Side-chain replacements in a minibinder against a DUF695 protein

The target was a DUF695 domain-containing protein from Rhodobacterales.

Target sequence: MDHRIIEICYDLDAIPGRSPDNPCDPRVERFRDIAMARIDQVLSGDDLGYGVDAVIEFDRLRLRFVVQDFDAAEIRLDSELDGTAWNFPVEVLRYWDVKAAA

Starting minibinder sequence: GSFSEFRIDFPKDGGPLTPEEYYKLIKKIKNNPSLSKEEKEKLLKELRFYHRLYQNARYNYEKLSEEEKKESSSFKDALEFAKNKLEEFLKILQ

Predicted structure:
């Protein structure tokens, strides 16, 4: 089955209080964990999707979510995250995770 | 909304870039020792600009009904222009 993926990317340098030279900064891990939990809750609340994983790579925090519909998930996230630190991504990728179907 | 401002679509049936290729280009630019910090930032901004130009043109064209597509070529022309610009930029990056 093919899954729709929304990948939300944050700039690590924009995370409050982060040391730019420390890739293992606990503030980055805390931001990651809270963002994953919050966005997963927003999406799963209306059966719009769920969180998959998070990757920290170079200067980016990349959060990935399976969604049922790209537009519906995006609209819900815009509405629910308005006014929060998580409403400032630098990129939002929308793509398909195509796997060999059984 | 803010998410739509930063959105980059990768169509299921293909396009000039896959998400894997897009990410590989970012890594290639960031890791290139021949580029200054300023040159890296410029190329990354241009990559994002041309990719968004293509995706916005595609989004606008694909929202049209079949009748609207037949009545005007303006959105199709804009899509072909944006596609060509992105492909030209990608050739420069190698």
């Amino acid at each position: 089955m093919d899954h729709r993926i929304i990948e939300i990317c944050y700039d690590l340098d924009a995370i409050p209080g982060r040391s730019p030279d420390n890739p293992c900064d606990p503030r980055v891990e805390r931001f990651r964990d809270i963002a994953m939990a919050r966005i997963d809750q927003v999406l799963s609340g209306d059966d719009l999707g769920y969180g998959v994983d998070a990757v920290i790579e170079f200067d980016r925090l990349r959060l990935r979510f399976v969604v049922q519909d790209f537009d519906a998930a995006e609209i819900r996230l815009d509405s629910e995250l308005d006014g929060t630190a998580w409403n400032f991504p630098v990129e939002v990728l929308r793509y398909w995770d195509v796997k060999a179907a059984a | 909304g803010s998410f739509s401002e930063f959105r980059i679509d990768f169509p299921k049936d293909g396009g000039p870039l896959t998400p894997e290729e897009y990410y590989k280009l970012i890594k290639k630019i960031k890791n290139n020792p021949s580029l200054s910090k300023e040159e890296k930032e410029k190329l990354l901004k241009e990559l994002r600009f041309y990719h968004r130009l293509y995706q916005n043109a595609r989004y606008n064209y694909e929202k049209l009904s079949e009748e609207e597509k037949k009545e005007s070529s303006s959105f199709k022309d804009a899509l072909e222009f944006a596609k060509n610009k992105l492909e030209e930029f990608l050739k420069i990056l190698q």

All structures and binding effects here were predicted by a model, and experiments might show something different.

The starting design served as the reference, and the first mutant changed F to Q at position 10, in the binder's strand. F10 lay against target L93 and Y95 and shared a backbone hydrogen bond with target R94. In predicted binding, the mutant was severely impaired. It could not be placed reliably on the target, so its new contacts were unknown. A polar amide probably could not cover this hydrophobic surface as the ring had.

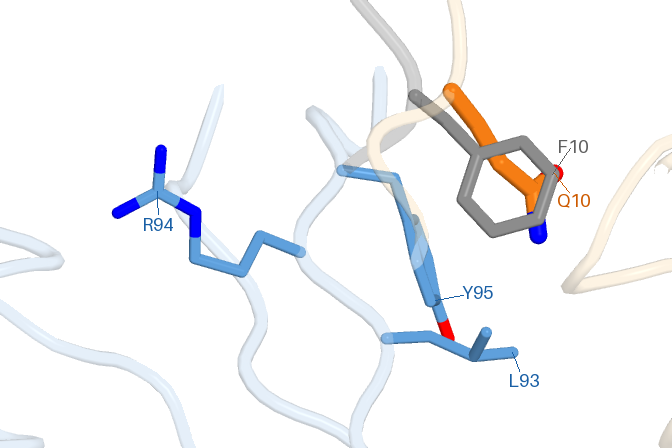
F to Q at position 10, with the old side chain in gray, the new one in orange, and target L93, R94 and Y95 in blue. Only one of the repeated predictions is pictured each time, with dashes for its possible hydrogen bonds; the description keeps to bonds found in a majority of the models.

The next replacement was K to Y at position 12, in a binder loop. K12 touched target D2 and W96 and formed a salt bridge with D2. Relative to the reference, the change was predicted to be highly detrimental to binding. No dependable bound structure emerged. Tyrosine removed the positive charge, and its rigid ring may have fitted poorly where a flexible chain had been.

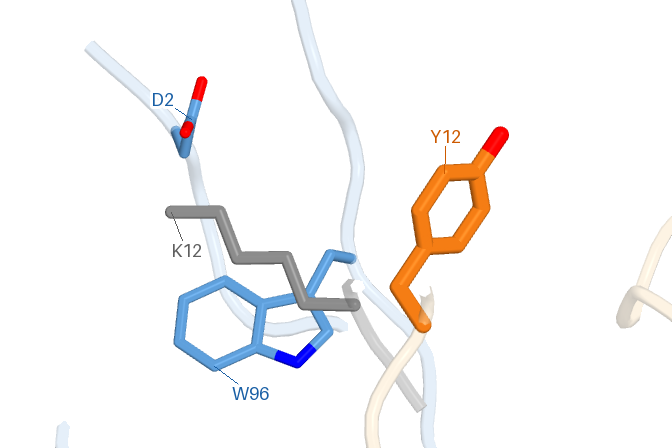
K to Y at position 12, overlaid on the reference pose, with target D2 and W96.

In the binder's third helix, R to Y at position 48 replaced an arginine that formed a salt bridge with target E91 but sat near the similarly charged target R60. After this replacement, the computed affinity was about the same, and the reference was kept. Y48 made no consistent contact with the target. Losing an attraction and a repulsion together may have left little net effect.

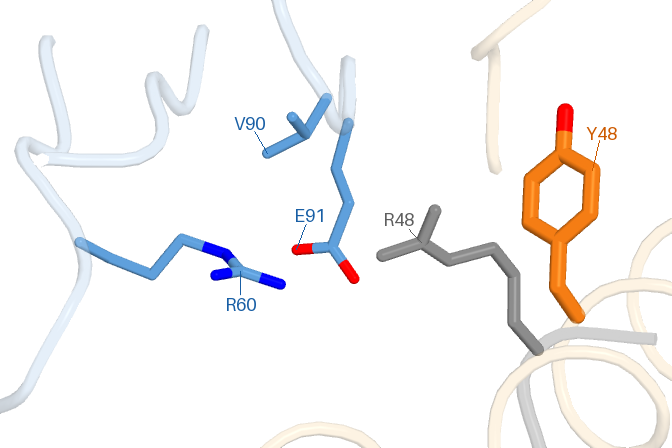
R to Y at position 48, with target R60, V90 and E91.

K to S at position 12 exchanged the binder lysine that reached target D2 and W96 for a small polar residue. In the model, this seemed to hurt binding. The mutant's placement was uncertain, but serine was probably too short to span the distance to those partners.

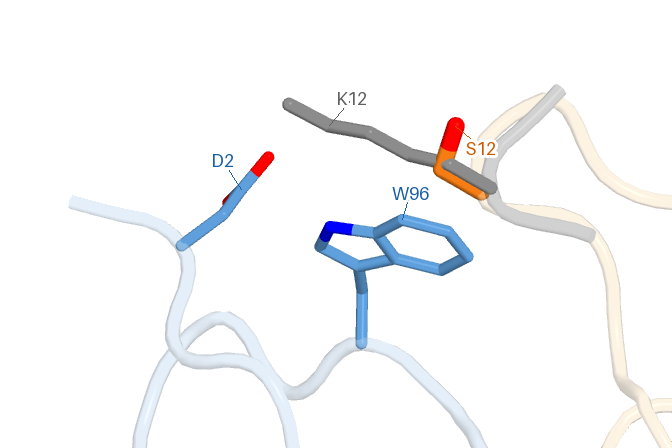
K to S at position 12, with target D2 and W96.

F to E at position 10 put an acid in place of the binder ring that rested on target L93 and Y95. Predicted binding was greatly impaired, and the model settled on no clear complex. As with glutamine, lost hydrophobic contact was the likely cause, and burying a carboxylate would add the cost of stripping away its water.

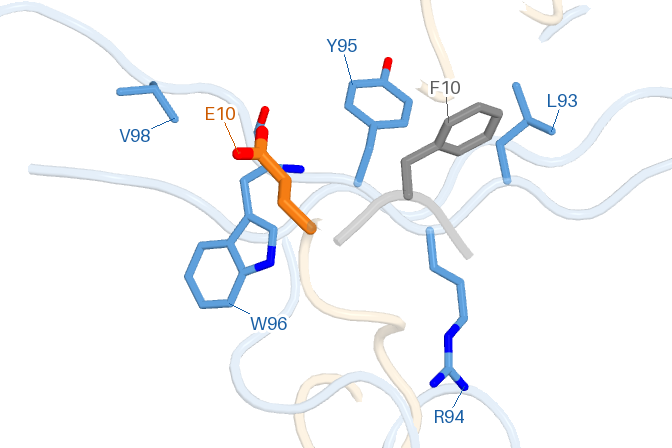
F to E at position 10, overlaid on the reference pose, with target L93, R94, Y95 and W96.

Also in the binder's strand, R to P at position 7 replaced a residue that formed a salt bridge with target E74 and lay along target R94 despite their like charges. The replacement was predicted to be very harmful to binding, and it gave no trustworthy arrangement of the two chains. The flanking binder residues, F6 and I8, had made backbone hydrogen bonds to a target strand. Proline restricts the backbone and lacks an amide hydrogen, so it may have distorted that pairing as well as removing the salt bridge.

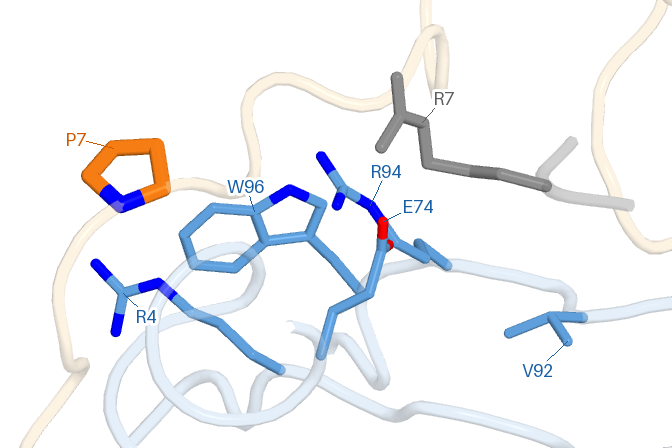
R to P at position 7, overlaid on the reference pose, with target E74, V92 and R94.

F to R at position 3 altered the binder's first helix. F3 sat in a largely hydrophobic pocket formed by target I8, E74, L77, D78, L81, N87, P89 and V92. After the replacement, the expected affinity was lower, and the binding geometry was unresolved. Although the pocket included acidic residues, its nonpolar lining probably suited a charged side chain poorly.

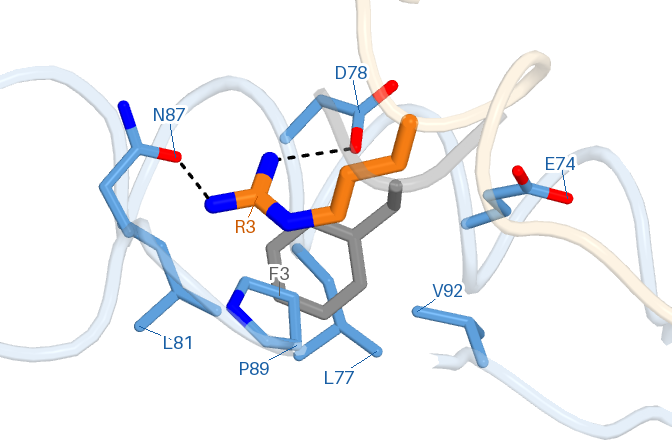
F to R at position 3, with target E74, L77, D78, L81, P89 and V92.

One mutant combined S to G at position 2 with K to A at position 12. Binder S2 made a backbone hydrogen bond to target D78, while K12 contacted target D2 and W96. The pair seemed to weaken modelled binding, and no contacts could be assigned with confidence. Glycine might have loosened the first helix, and alanine lacked lysine's reach, but their effects could not be separated.

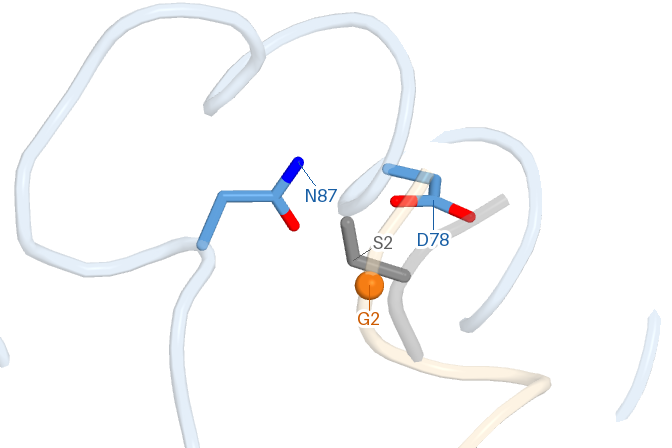
S to G at position 2, with target D78 and N87.

In the binder's second helix, P to Y at position 19 replaced a proline that touched only target Y95. Predicted binding was improved, and this mutant became the reference. Y19 lay against target E7, L93 and Y95 and formed hydrogen bonds with E7 and R62. Elsewhere, binder K30 gained contact with target F58, and binder R48 settled against target E91. Tyrosine probably suited this mixed surface because its ring covered the nonpolar part while its hydroxyl reached the charged residues alongside.

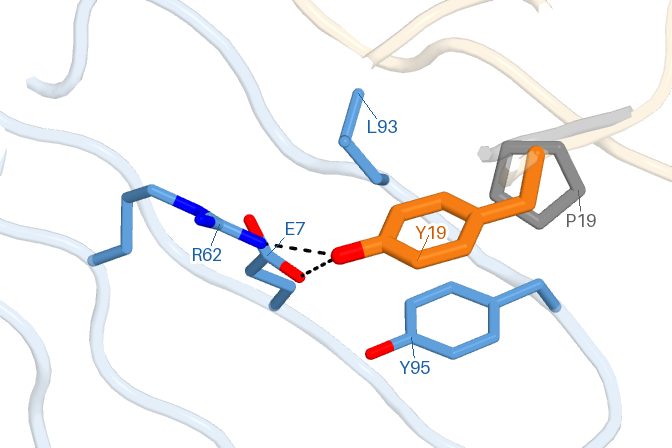
P to Y at position 19, with target E7, R62, L93 and Y95.

P to W at position 11 was then paired with Y to Q at position 23. Binder P11, in a loop, only grazed target W96, and binder Y23, in the second helix, leaned on target R62 and formed a hydrogen bond with it. Against the reference, the pair was predicted to be strongly detrimental. With no reliable complex to inspect, the cause stayed open: a changed loop shape, lost contact with R62, or both.

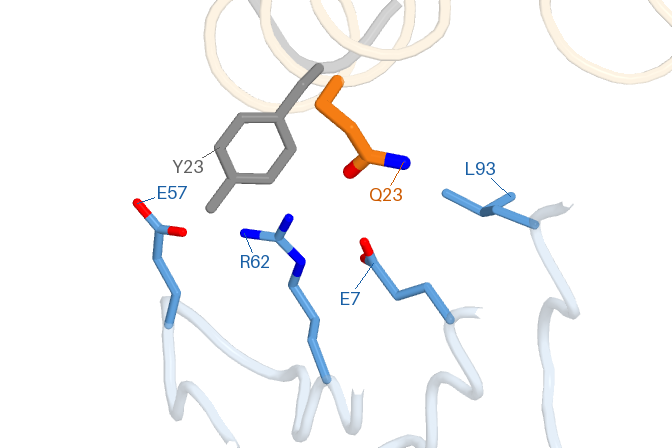
Y to Q at position 23, overlaid on the reference pose, with target E7, E57, R62 and L93.

D to T at position 9 replaced the aspartate in the binder's strand that formed a salt bridge with target R94. Afterward, the computed affinity was lower. T9 still touched R94 and made a hydrogen bond to it. Threonine generally suits strands, so the result suggested that the negative charge mattered and that a neutral hydrogen bond was an incomplete substitute.

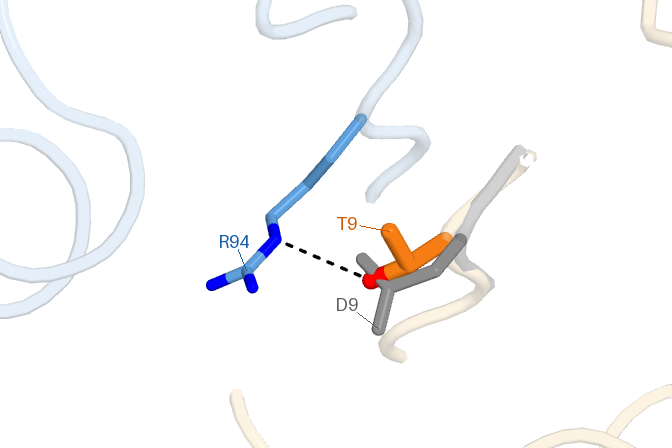
D to T at position 9, with target R94.

Y to R at position 23 changed the binder tyrosine that contacted target R62 through packing and a hydrogen bond. This seemed to help binding in the model, and the mutant became the reference, carrying both Y19 and R23. R23 formed a salt bridge with target E57 and stayed against R62, while binder F10 lost its contact with target L93. The new charge pair apparently outweighed both that loss and the closeness of two arginines.

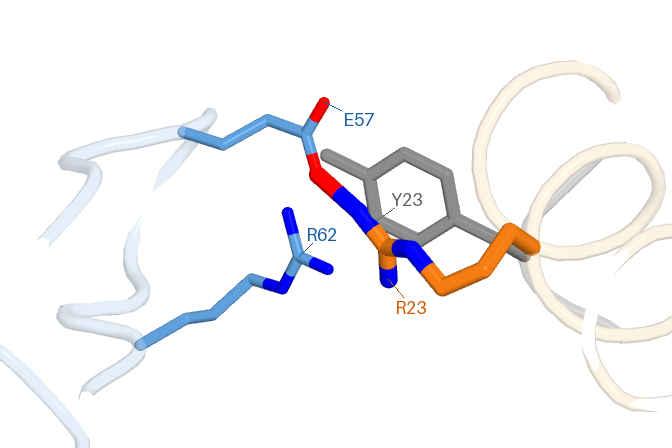
Y to R at position 23, with target E57 and R62.

Another mutant joined K to Q at position 12 with R to M at position 48. Binder K12 had a salt bridge to target D2 and rested on target W96, and binder R48 had a salt bridge to target E91. Predicted binding was essentially unchanged, and neither replacement was kept. Q12 formed a hydrogen bond with D2 and still touched W96, M48 only brushed E91, and binder F3 picked up contact with target N87. Neither salt bridge looked essential, although opposing effects could have cancelled.

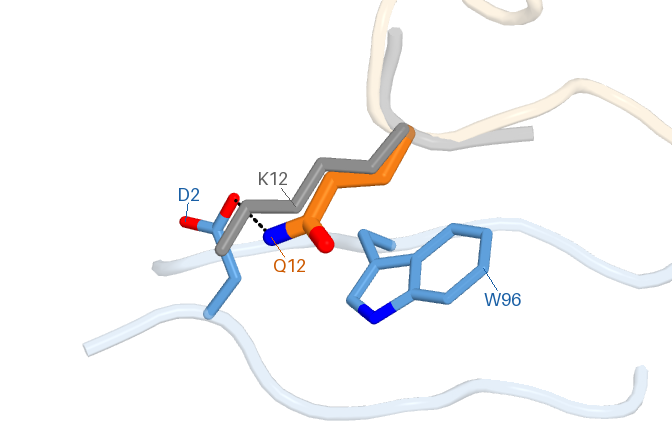
K to Q at position 12, with target D2 and W96.

F to V at position 3 put a smaller hydrophobic residue into the target pocket, where the binder's ring touched I8, E74, L77, D78, L81, P89 and V92. Relative to the reference, it was expected to be very damaging to binding. V3 no longer reached target I8, L81 or P89, and binder Y22 lost contact with target L93. New hydrogen bonds from binder V3 and S4 to target D78 did not compensate. Taken with the arginine mutant, this suggested that the pocket needed both bulk and hydrophobicity.

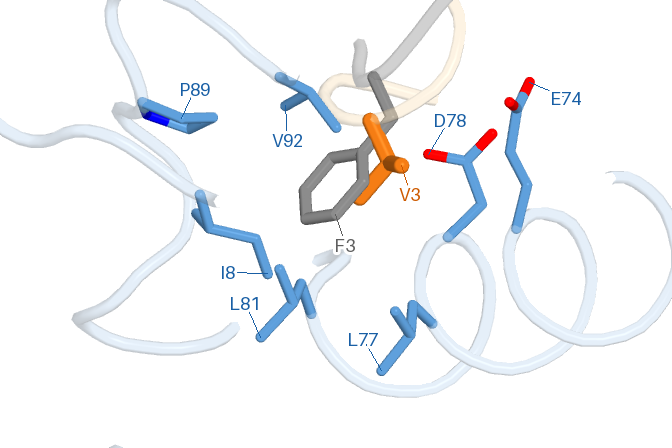
F to V at position 3, with target I8, L77, L81, P89 and V92.

K to Q at position 12 was also made alone, replacing the binder lysine next to target D2 and W96. The predicted affinity stayed about the same, and the reference retained lysine. Q12 again formed a hydrogen bond with D2 and lay against W96. A long, flexible polar side chain thus appeared sufficient even without a charge, though serine and tyrosine had been tested on an earlier reference.

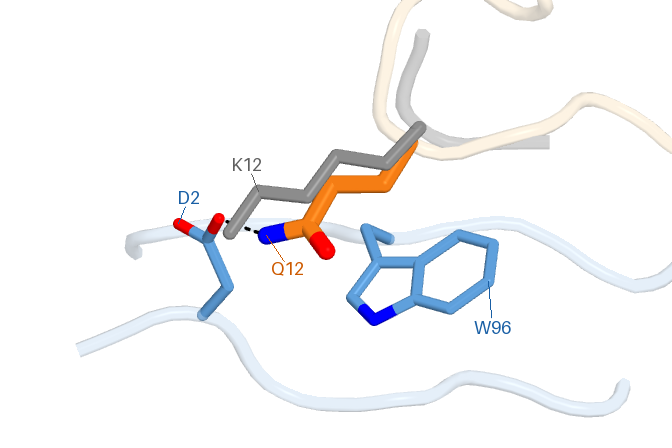
K to Q at position 12, shown beside target D2 and W96.

K to I at position 30 changed a lysine in the binder's second helix that touched target F58, formed a salt bridge with target D59 and sat near target R60. The replacement seemed to hurt predicted binding. I30 kept the F58 contact but could not pair with D59. Among other shifts, binder Y19 lost its hydrogen bond to target R62, and binder N31 lost contact with F58. Hydrophobic contact alone probably could not replace the charge pair at this target loop.

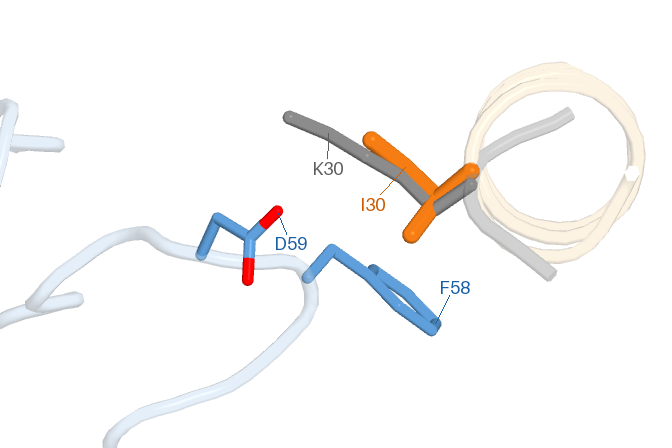
K to I at position 30, with target F58 and D59.

N to D at position 32 altered a binder loop residue that had no lasting contact with the target. In computed binding, the mutant was about level with the reference, and it was not adopted. D32 also found no stable partner, so the added charge was probably too remote to matter.

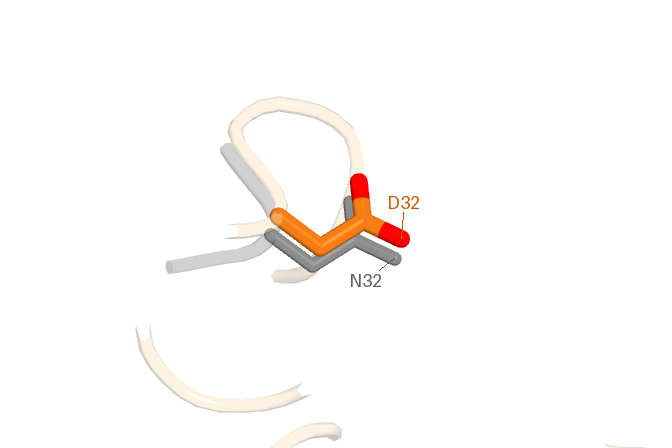
N to D at position 32, with no target residue close enough to draw.

Y to P at position 19 restored the starting residue. In the reference, binder Y19 formed hydrogen bonds with target E7, R62 and Y95 and rested on L93 and Y95. The reversal was predicted to be highly detrimental, so tyrosine stayed. P19 touched only Y95, binder R23 switched its salt bridge from target E57 to E7, and binder K30 and N31 both lost contact with target F58. Beyond making its own contacts, the tyrosine may have helped position the whole second helix.

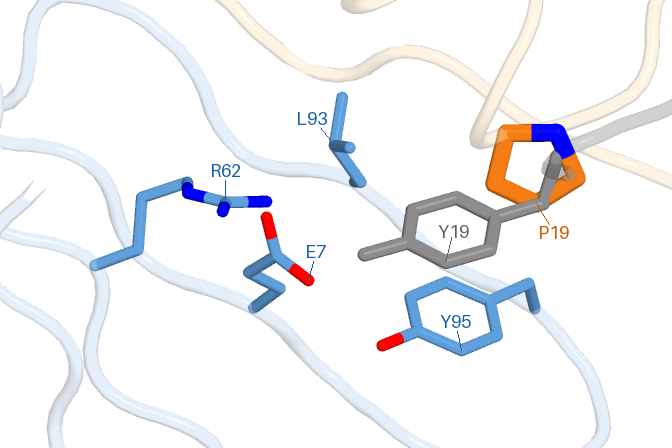
Y to P at position 19, with target E7, R62, L93 and Y95.

E to K at position 5, in the binder's first helix, came together with Q to I at position 55, in its third. Neither original residue touched the target consistently. After these replacements, the predicted affinity was higher, and the mutant became the reference. K5 and I55 had no persistent target contacts either, so the contacts did not explain the gain, and neither replacement could be credited alone.

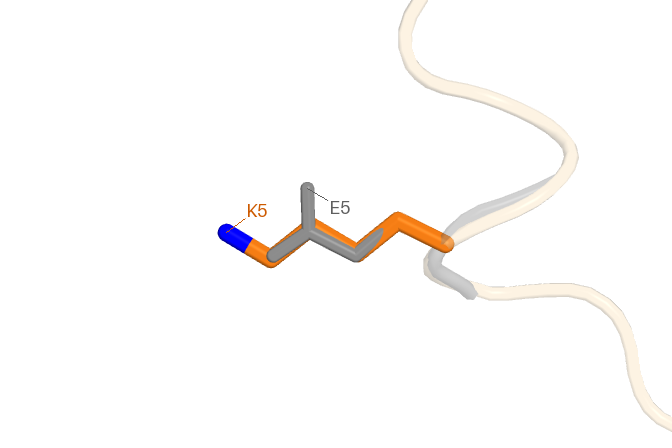
E to K at position 5, with no target residue near enough to show.

The best design overall carried E to K at position 5, P to Y at position 19, Y to R at position 23 and Q to I at position 55. It was predicted to bind far better than the starting design, and its interface was modelled with confidence.

Final sequence: GSFSKFRIDFPKDGGPLTYEEYRKLIKKIKNNPSLSKEEKEKLLKELRFYHRLYINARYNYEKLSEEEKKESSSFKDALEFAKNKLEEFLKILQ

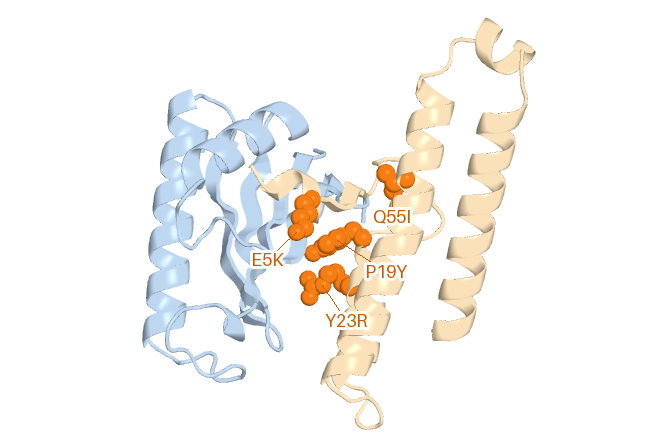
The whole final complex, with the target in pale blue, the binder in pale orange, and side chains that differ from the start as orange spheres.

Against this target, the predictions favored a large hydrophobic ring at binder position 3, filling the pocket around target I8, L77, L81 and P89, and another at position 10 against target Y95. Between them, the backbone of binder F6, I8 and F10 paired with target V92 and R94, supported by a positive side chain at position 7 for target E74 and a negative one at position 9 for target R94. Position 12 suited a long, flexible polar residue, lysine or glutamine, that could reach target D2 and W96. Along the second helix, the predictions favored tyrosine at position 19 for the mixed surface of target E7, R62, L93 and Y95, arginine at position 23 for target E57, and lysine at position 30 for target D59.

Binder positions 32 and 48 tolerated the replacements tried, and K5 with I55 was favored as a pair for no evident reason. The predictions argued against a small or charged residue at position 3, proline at position 7 or 19, polar residues at position 10, a short side chain or bulky ring at position 12, and removal of the charge at position 9 or 30.